The target is an alcohol dehydrogenase-like N-terminal domain-containing protein from Pseudomonadota.

Target sequence: MKTSRQIRSLITEEAKLELSIQEHEVPDPKDDEVLIKVEASPINPSDLGLLLGPADVSTMESNGEVVTMDVPQSLLRSVGARIGKSLPVGNEGSGTVVEAGKDAEHLIGKMVGLAGGSMYSEYRCVKANACLKMNEGTSAADAASCFVNPLTALGW

Starting binder sequence: SSAAERRRRAREIEAQINSLHVRLGNATPEELAMGYDSPEGRRLRDEASLRNLMIAAREYEEWLALQ

Predicted starting complex, target first:
Amino acid sequence: MKTSRQIRSLITEEAKLELSIQEHEVPDPKDDEVLIKVEASPINPSDLGLLLGPADVSTMESNGEVVTMDVPQSLLRSVGARIGKSLPVGNEGSGTVVEAGKDAEHLIGKMVGLAGGSMYSEYRCVKANACLKMNEGTSAADAASCFVNPLTALGW
Amino acid sequence: SSAAERRRRAREIEAQINSLHVRLGNATPEELAMGYDSPEGRRLRDEASLRNLMIAAREYEEWLALQ
């Protein structure tokens, strides 16, 4: 077992949408599984649909730990099943295999990508056959170059 | 045309959103080798991830308007 953190989206009874980082536990990998230390997850428009729901982005505020937005009362009924449910997010991501079951030890140390869901997390335990091994030419330098904020490049 | 311009802009926004990443707490192997895995480093990565989601959320609003 390993403690991990992940981003969750929660719509409250007070008509707020909250984005926060929450702890969860990740099991040790079974024989055909790997434990991935997630290093980067790109953001996709489909991720934002789930993440934001019907929230009014113009009301967005942050205290540095939690991001909140208002959900218009007229739209709250349309997401009633979601009220009170803290949902993980993130369709895809990449990382390094740090542990593996006995049938997947060949992946230890490899950089892999997957579209496994819940990828806005520190760790994921997944089936080895769901992983795509990255080419040797794919470098963390390419991932590090993504720290340049595109909005800064546009001259903010 | 106006429709072609809207599609071009939508694709630009998708690329801007897709260039942003979520990366909670964990240092990459390269960052570990440089000694960046500290409580302060983890906090800064968490904050950057939430900031990236806030930026993406604003871009997503514009993207929706072009649909």

All structures and binding effects here are computed predictions, not measurements.

## Design 1

What happens when the starting binder, our first baseline, takes Val22Ser and Tyr60Ile? Predicted binding is far weaker. The model cannot place this binder reliably, so its contacts are unknown. In the baseline, loop residue Val22 rests against target Ile43 and Tyr120, while Tyr60 in helix 3 covers target Pro45, Leu48, Gly49 and Leu52. Smaller side chains could leave either patch underfilled.

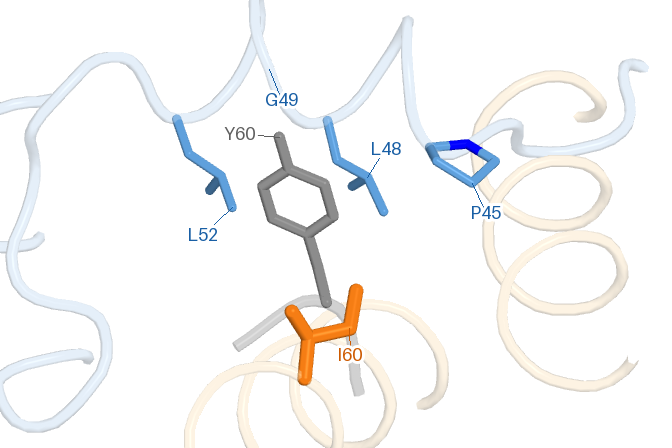
Tyr60Ile, overlaid on the baseline pose near target Pro45, Leu48 and Leu52, with the old side chain gray, the new one orange and target residues blue. These views use one predicted model apiece and draw its polar contacts as dashes; a bond that most other predictions lack is treated as absent in the text.

## Design 2

How do Ile17Tyr and Glu47Asp fare? They underperform badly in silico. No trustworthy pose emerges. Ile17 in helix 1 had nestled against target Ile43, Asn44 and Leu48, and Glu47 in helix 3 only grazed target Gly64. Either mutation, or their combination, could be responsible.

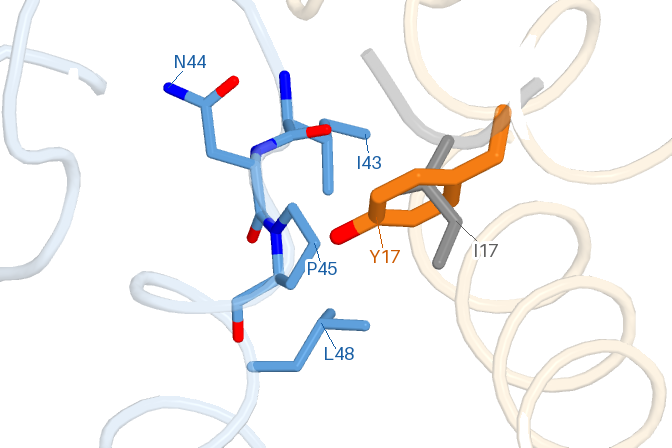
Ile17Tyr beside target Ile43, Asn44, Pro45 and Leu48.

## Design 3

What about His21Leu and Asn26Glu, both in the loop after helix 1? Predicted binding is about the same. Leu21 keeps the histidine's contact with target Pro42 and trades Ser41 for Ala141. Glu26 forms a salt bridge with target Lys37 but loses the hydrogen bond to the target's Glu122 backbone. Gains and losses may cancel, and the baseline stays.

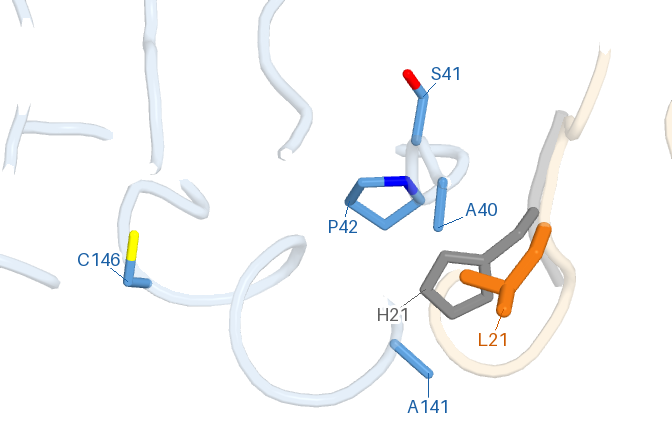
His21Leu near target Ser41, Pro42 and Ala141.

## Design 4

What follows from Leu53Arg and Tyr60Val in helix 3? The predicted effect is strongly negative. The binder's placement is too uncertain to read. Leu53 sat among target Ile7, Ile43 and Leu51, greasy surroundings that probably disfavor a charge. Valine also offers much less surface than the Tyr60 ring.

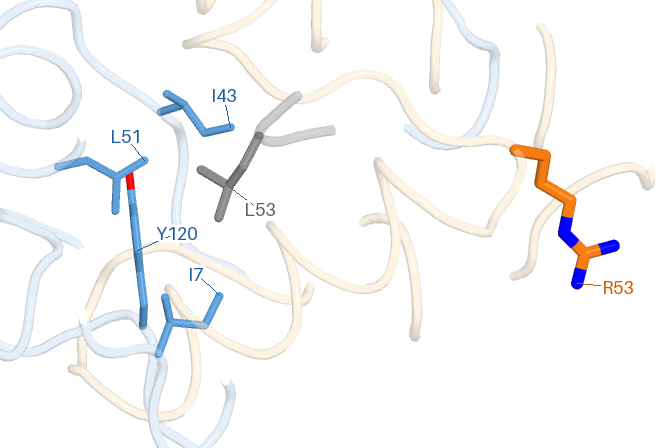
Leu53Arg, overlaid on the baseline pose near target Ile7, Ile43 and Leu51.

## Design 5

Do Gly25Asn and Ala57Leu make a difference? The predicted effect is neutral, and neither is kept. In the loop, Asn25 adds hydrogen bonds to the backbone of target Val38 and Glu122. In helix 3, Leu57 reaches target Leu51 but leaves target Val57. The pose shifts, and binder Ile17 loses target Ile43 and Leu48, perhaps offsetting the gains.

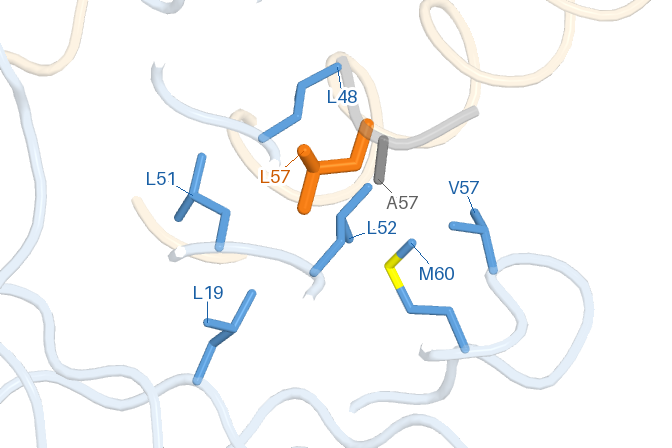
Ala57Leu among target Leu51, Leu52, Val57 and Met60.

## Design 6

What do Ser19Gly in helix 1 and Leu32Phe in helix 2 do? The design performs on a par with the baseline in silico and is set aside. Neither position touches the target consistently, before or after, which likely explains the indifference.

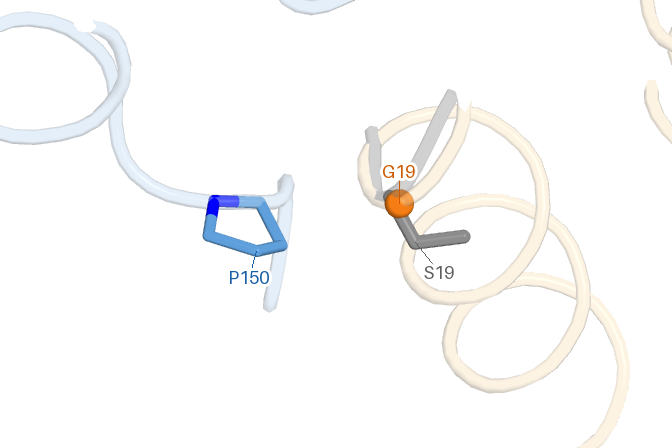
Ser19Gly with target Pro150.

## Design 7

How does the binder respond to Val22Thr and Glu61Trp? Predicted binding is much weaker. No pose is dependable. Threonine has valine's shape but would bring a hydroxyl to target Ile43 and Tyr120. Tryptophan removes a likely repulsion from target Asp56 but adds bulk where helix 3 meets target Val57. Together with Design 1, this hints that position 22 prefers a nonpolar side chain.

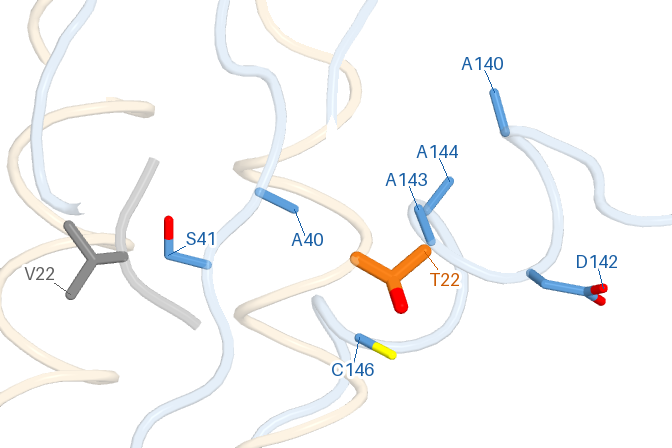
Val22Thr, overlaid on the baseline pose near target Ala40, Ser41 and Ala144.

## Design 8

Where do Arg23Leu and Met54Ile lead? The design underperforms in silico. The binder adopts a different pose, in which loop residue 23 leaves target Ala40 and Phe147 and merely brushes Arg5. In helix 3, Ile54 retains target Met60 and Val67, loses Ser62 and adds Leu19, Val57 and Met69. Extra hydrophobic contact apparently does not make up for the rearrangement.

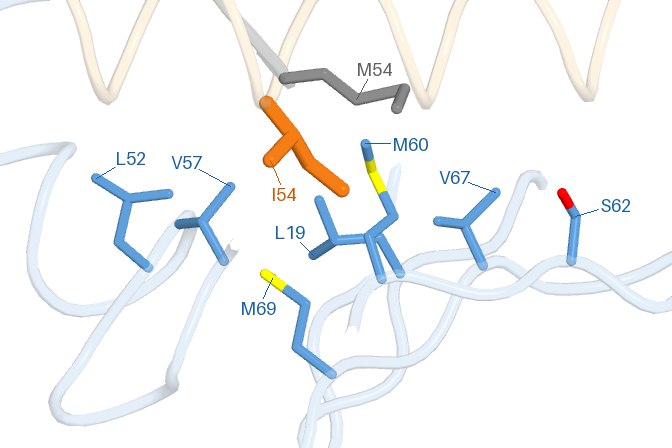
Met54Ile among target Leu19, Val57, Met60, Val67 and Met69.

## Design 9

What comes of Asn18Asp and Leu24Asn? The predicted effect is sharply negative. The pose shifts, and Asp18 in helix 1 loses the asparagine's hydrogen bonds to target Ile43 and Asn44. Loop residue Asn24 hydrogen bonds to target Ser41 and Ser121 but abandons the leucine's contacts with target Gln6, Ile7 and Ile21. The new polar bonds seem a poor exchange.

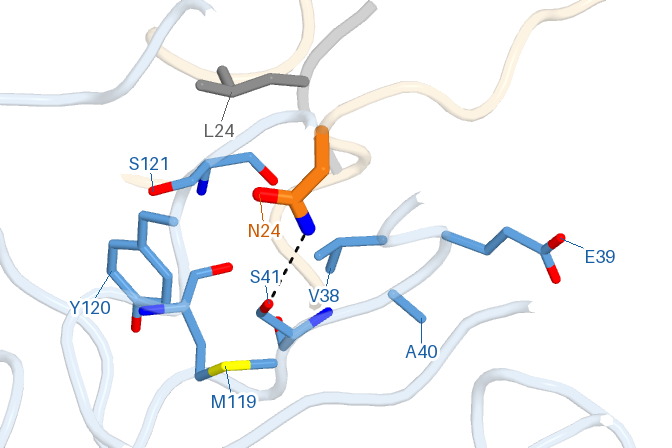
Leu24Asn near target Val38, Ser41, Tyr120 and Ser121.

## Design 10

And Pro29Ile with Tyr60Leu? This pair underperforms by a wide margin in silico. The model finds no convincing placement. Pro29 in helix 2 had no lasting target contact, though it may shape the fold. Every aliphatic replacement of Tyr60 so far has fared this way, suggesting that target Pro45 and Leu48 suit a broad ring, although each came with another mutation.

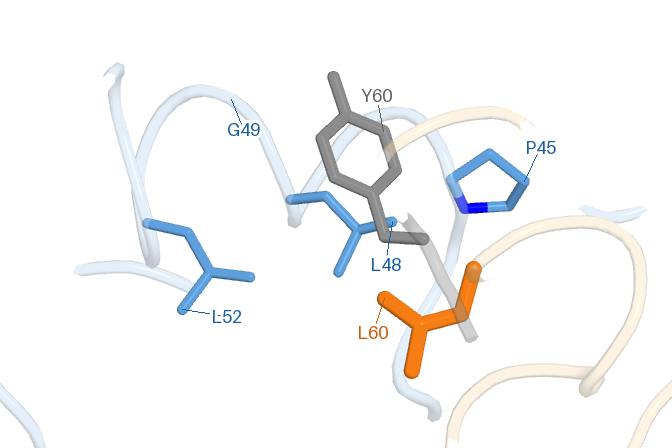
Tyr60Leu beside target Pro45, Leu48, Gly49 and Leu52.

## Design 11

What is the effect of Arg42Val and Ser49Asn in helix 3? Predicted binding is stronger, and this becomes the baseline. Arg42 formed a salt bridge with target Glu122 but also lay near the positive target Arg5, which neutral Val42 only skims. Position 49 makes no regular contact either way. Relief of repulsion is plausible but uncertain, since binder Arg45 now approaches target Arg5.

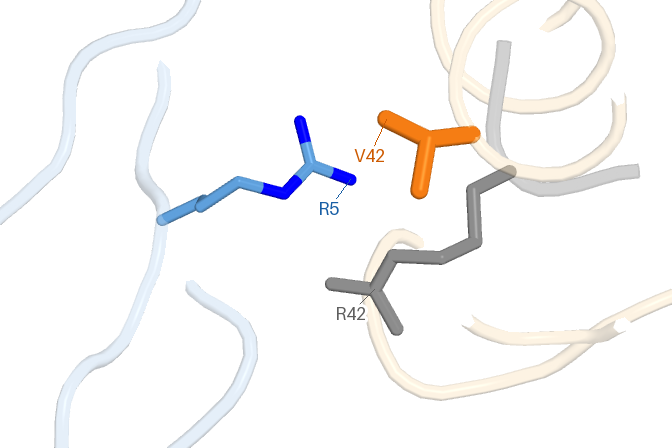
Arg42Val near target Arg5, with the old binder overlaid on the new pose.

## Design 12

How do Ile17Tyr and His21Arg play out? They outperform the baseline in silico, and both are carried forward. Tyr17 keeps the isoleucine's contacts with target Ile43 and Leu48, reaches Leu151 and hydrogen bonds to the Ile43 backbone. Arg21 leaves target Ser41 and Pro42 for Ala40 and hydrogen bonds to the Ala141 backbone. These gains may outweigh the hydrogen bonds binder Asn18 loses. Tyr17 also appeared in Design 2, so its worth may depend on the surrounding sequence.

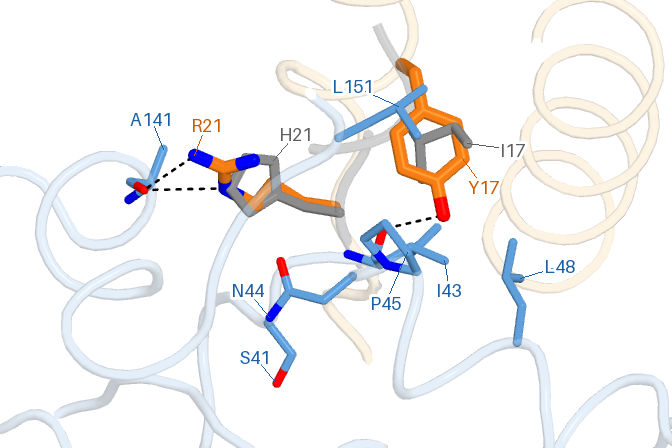
His21Arg and Ile17Tyr near target Ile43, Leu48, Ala141 and Leu151.

## Design 13

What happens with Arg21Ala and Asn26His in the loop? Predicted binding is far weaker. Ala21 loses the hydrogen bond to target Ala141 and scarcely reaches the surface. His26 stays against target Glu39 and gains a backbone hydrogen bond with Val38, while binder Tyr36 loses target Lys37. The result fits a need for reach at position 21, without isolating it.

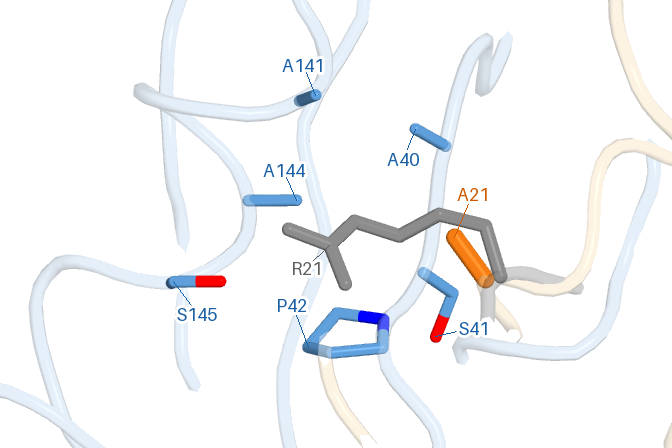
Arg21Ala near target Ala40, Ser41, Pro42 and Ala141.

## Design 14

How do Leu50Ile and Leu53Phe in helix 3 compare with the baseline? They underperform heavily in silico. Leu50 touched target Leu19, Ile21, Glu65 and Val67, whereas Ile50 retains only Val67. Phe53 keeps target Ile7, Ile43 and Leu51 and adds Tyr120, but binder Val22 loses target Ile7. Both mutations remain hydrophobic, so shape probably matters here too.

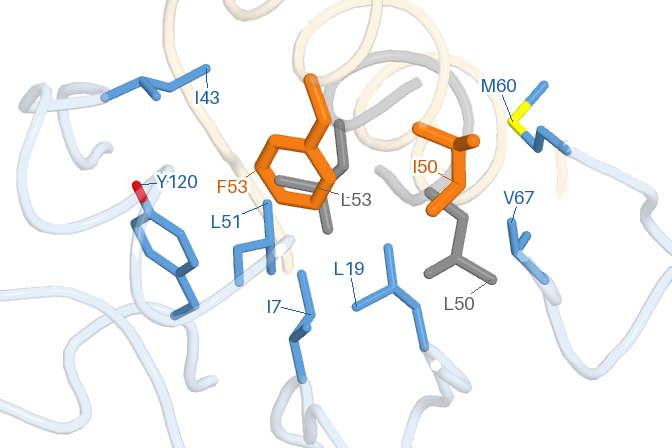
Leu53Phe and Leu50Ile among target Ile7, Leu19, Ile43, Leu51 and Val67.

## Design 15

What do Leu24Lys and Leu53Gln bring? The predicted effect is large and negative. The model settles on no credible pose. Both leucines, one in the loop and one in helix 3, had touched target Ile7. As in Designs 4 and 9, polar or charged replacements probably suit this hydrophobic region poorly.

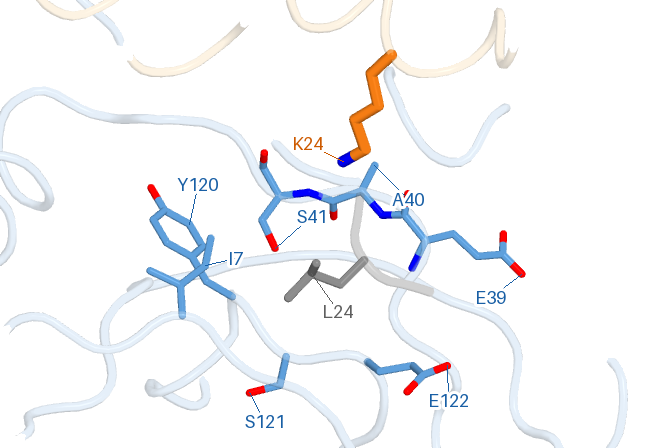
Leu24Lys, overlaid on the baseline pose near target Ile7, Ser121 and Glu122.

## Design 16

Do Arg11Tyr and Glu47Ile change the picture? Predicted binding is weaker. Position 11 in helix 1 has no persistent target contact, and position 47 meets target Gly64 with either side chain, so direct contacts do not explain it. Elsewhere, binder Tyr36 loses target Lys37 and binder Arg45 nears target Arg5, which may contribute.

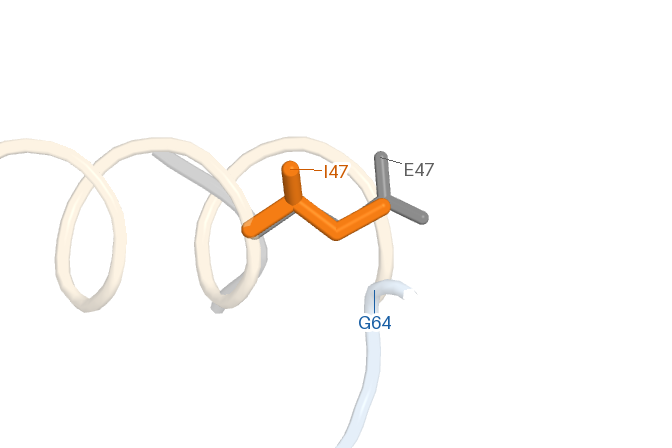
Glu47Ile beside target Gly64.

## Design 17

What results from Leu50Thr and Ala57Val in helix 3? The design underperforms severely in silico. Thr50 gives up the leucine's packing and just grazes target Ser62 and Val67. Val57 touches the same target residues as alanine, while binder Tyr17 loses target Ile43 and Leu151. As in Design 14, a side chain branched near the backbone seems to lack the reach of Leu50.

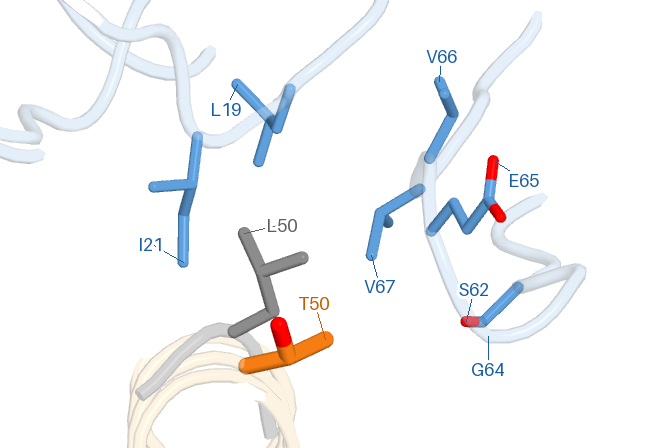
Leu50Thr near target Leu19, Ile21, Ser62 and Val67.

## Design 18

How about Arg7Lys and Asn26Val? The predicted effect is strongly negative. Position 7 in helix 1 loses its faint contact with target Ala153 and Gly155, and position 26 loosens against target Glu39. The pose shifts, separating binder Tyr17 from target Leu48 and Leu151. That movement may matter more than the modest local losses.

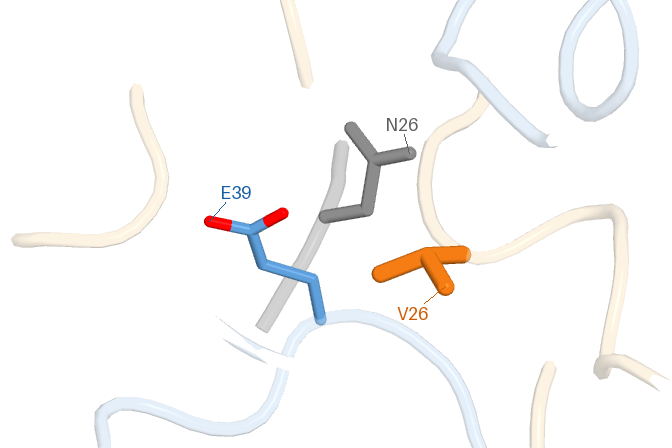
Asn26Val near target Glu39, with the old binder overlaid on the new pose.

## Design 19

What do Tyr17Phe and Asp46Ala do? Predicted binding is much weaker. Lacking a hydroxyl, Phe17 loses the hydrogen bond to target Ile43, leaves Leu151 and lies against Pro45 and Leu48. Ala46 in helix 3 still touches target Ile21 but cannot form the salt bridge with target Arg5. Either polar loss could account for the drop.

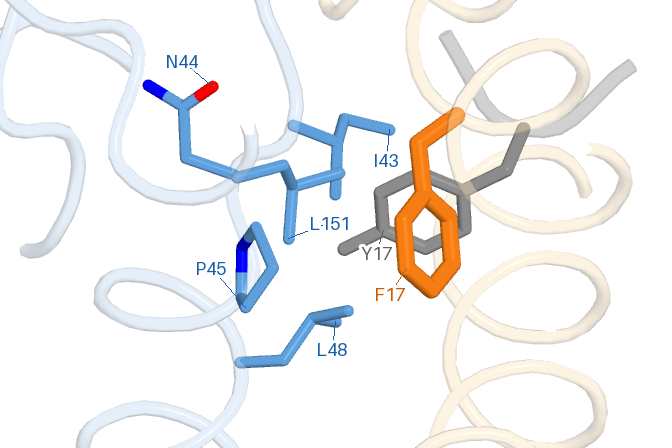
Tyr17Phe near target Ile43, Pro45, Leu48 and Leu151.

## What the predictions favor

The best design is Design 12, carrying Ile17Tyr, His21Arg, Arg42Val and Ser49Asn. It outperforms the starting binder in silico, and its interface is modelled with confidence.

Final binder sequence: SSAAERRRRAREIEAQYNSLRVRLGNATPEELAMGYDSPEGVRLRDEANLRNLMIAAREYEEWLALQ

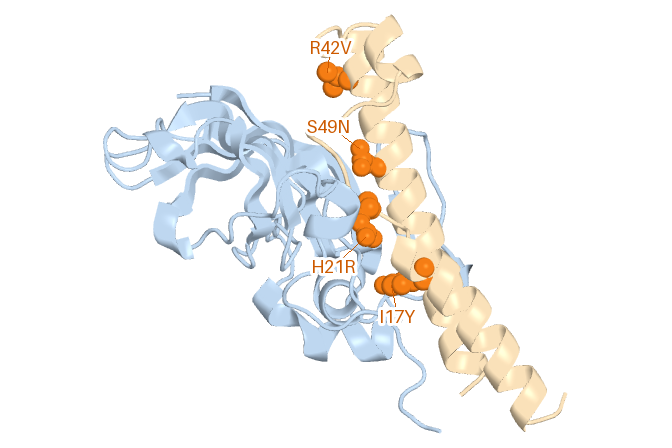
The final complex, with the target pale blue, the binder pale orange and the mutated side chains as orange spheres.

Because mutations came in pairs, preferences at single positions are inferences. The predictions favor a closely fitted hydrophobic center: binder Val22, Leu24 and Leu53 around target Ile7, binder Leu50 against target Leu19, Ile21 and Val67, and an aromatic ring at binder position 60 over target Leu48.

Around that center, they favor side chains that reach specific polar partners. Binder Tyr17 and Arg21 hydrogen bond to the backbone of target Ile43 and Ala141, respectively. Target Arg5 appears best served by acidic Asp46 and a neutral residue at binder position 42.

The predictions argue against polar or charged residues at binder positions 22, 24 and 53, isoleucine or threonine at 50, and aliphatic replacements at 60. They also disfavor trimming the side chains at 17, 21 and 46, and give little reason to accept new contacts that displace existing ones.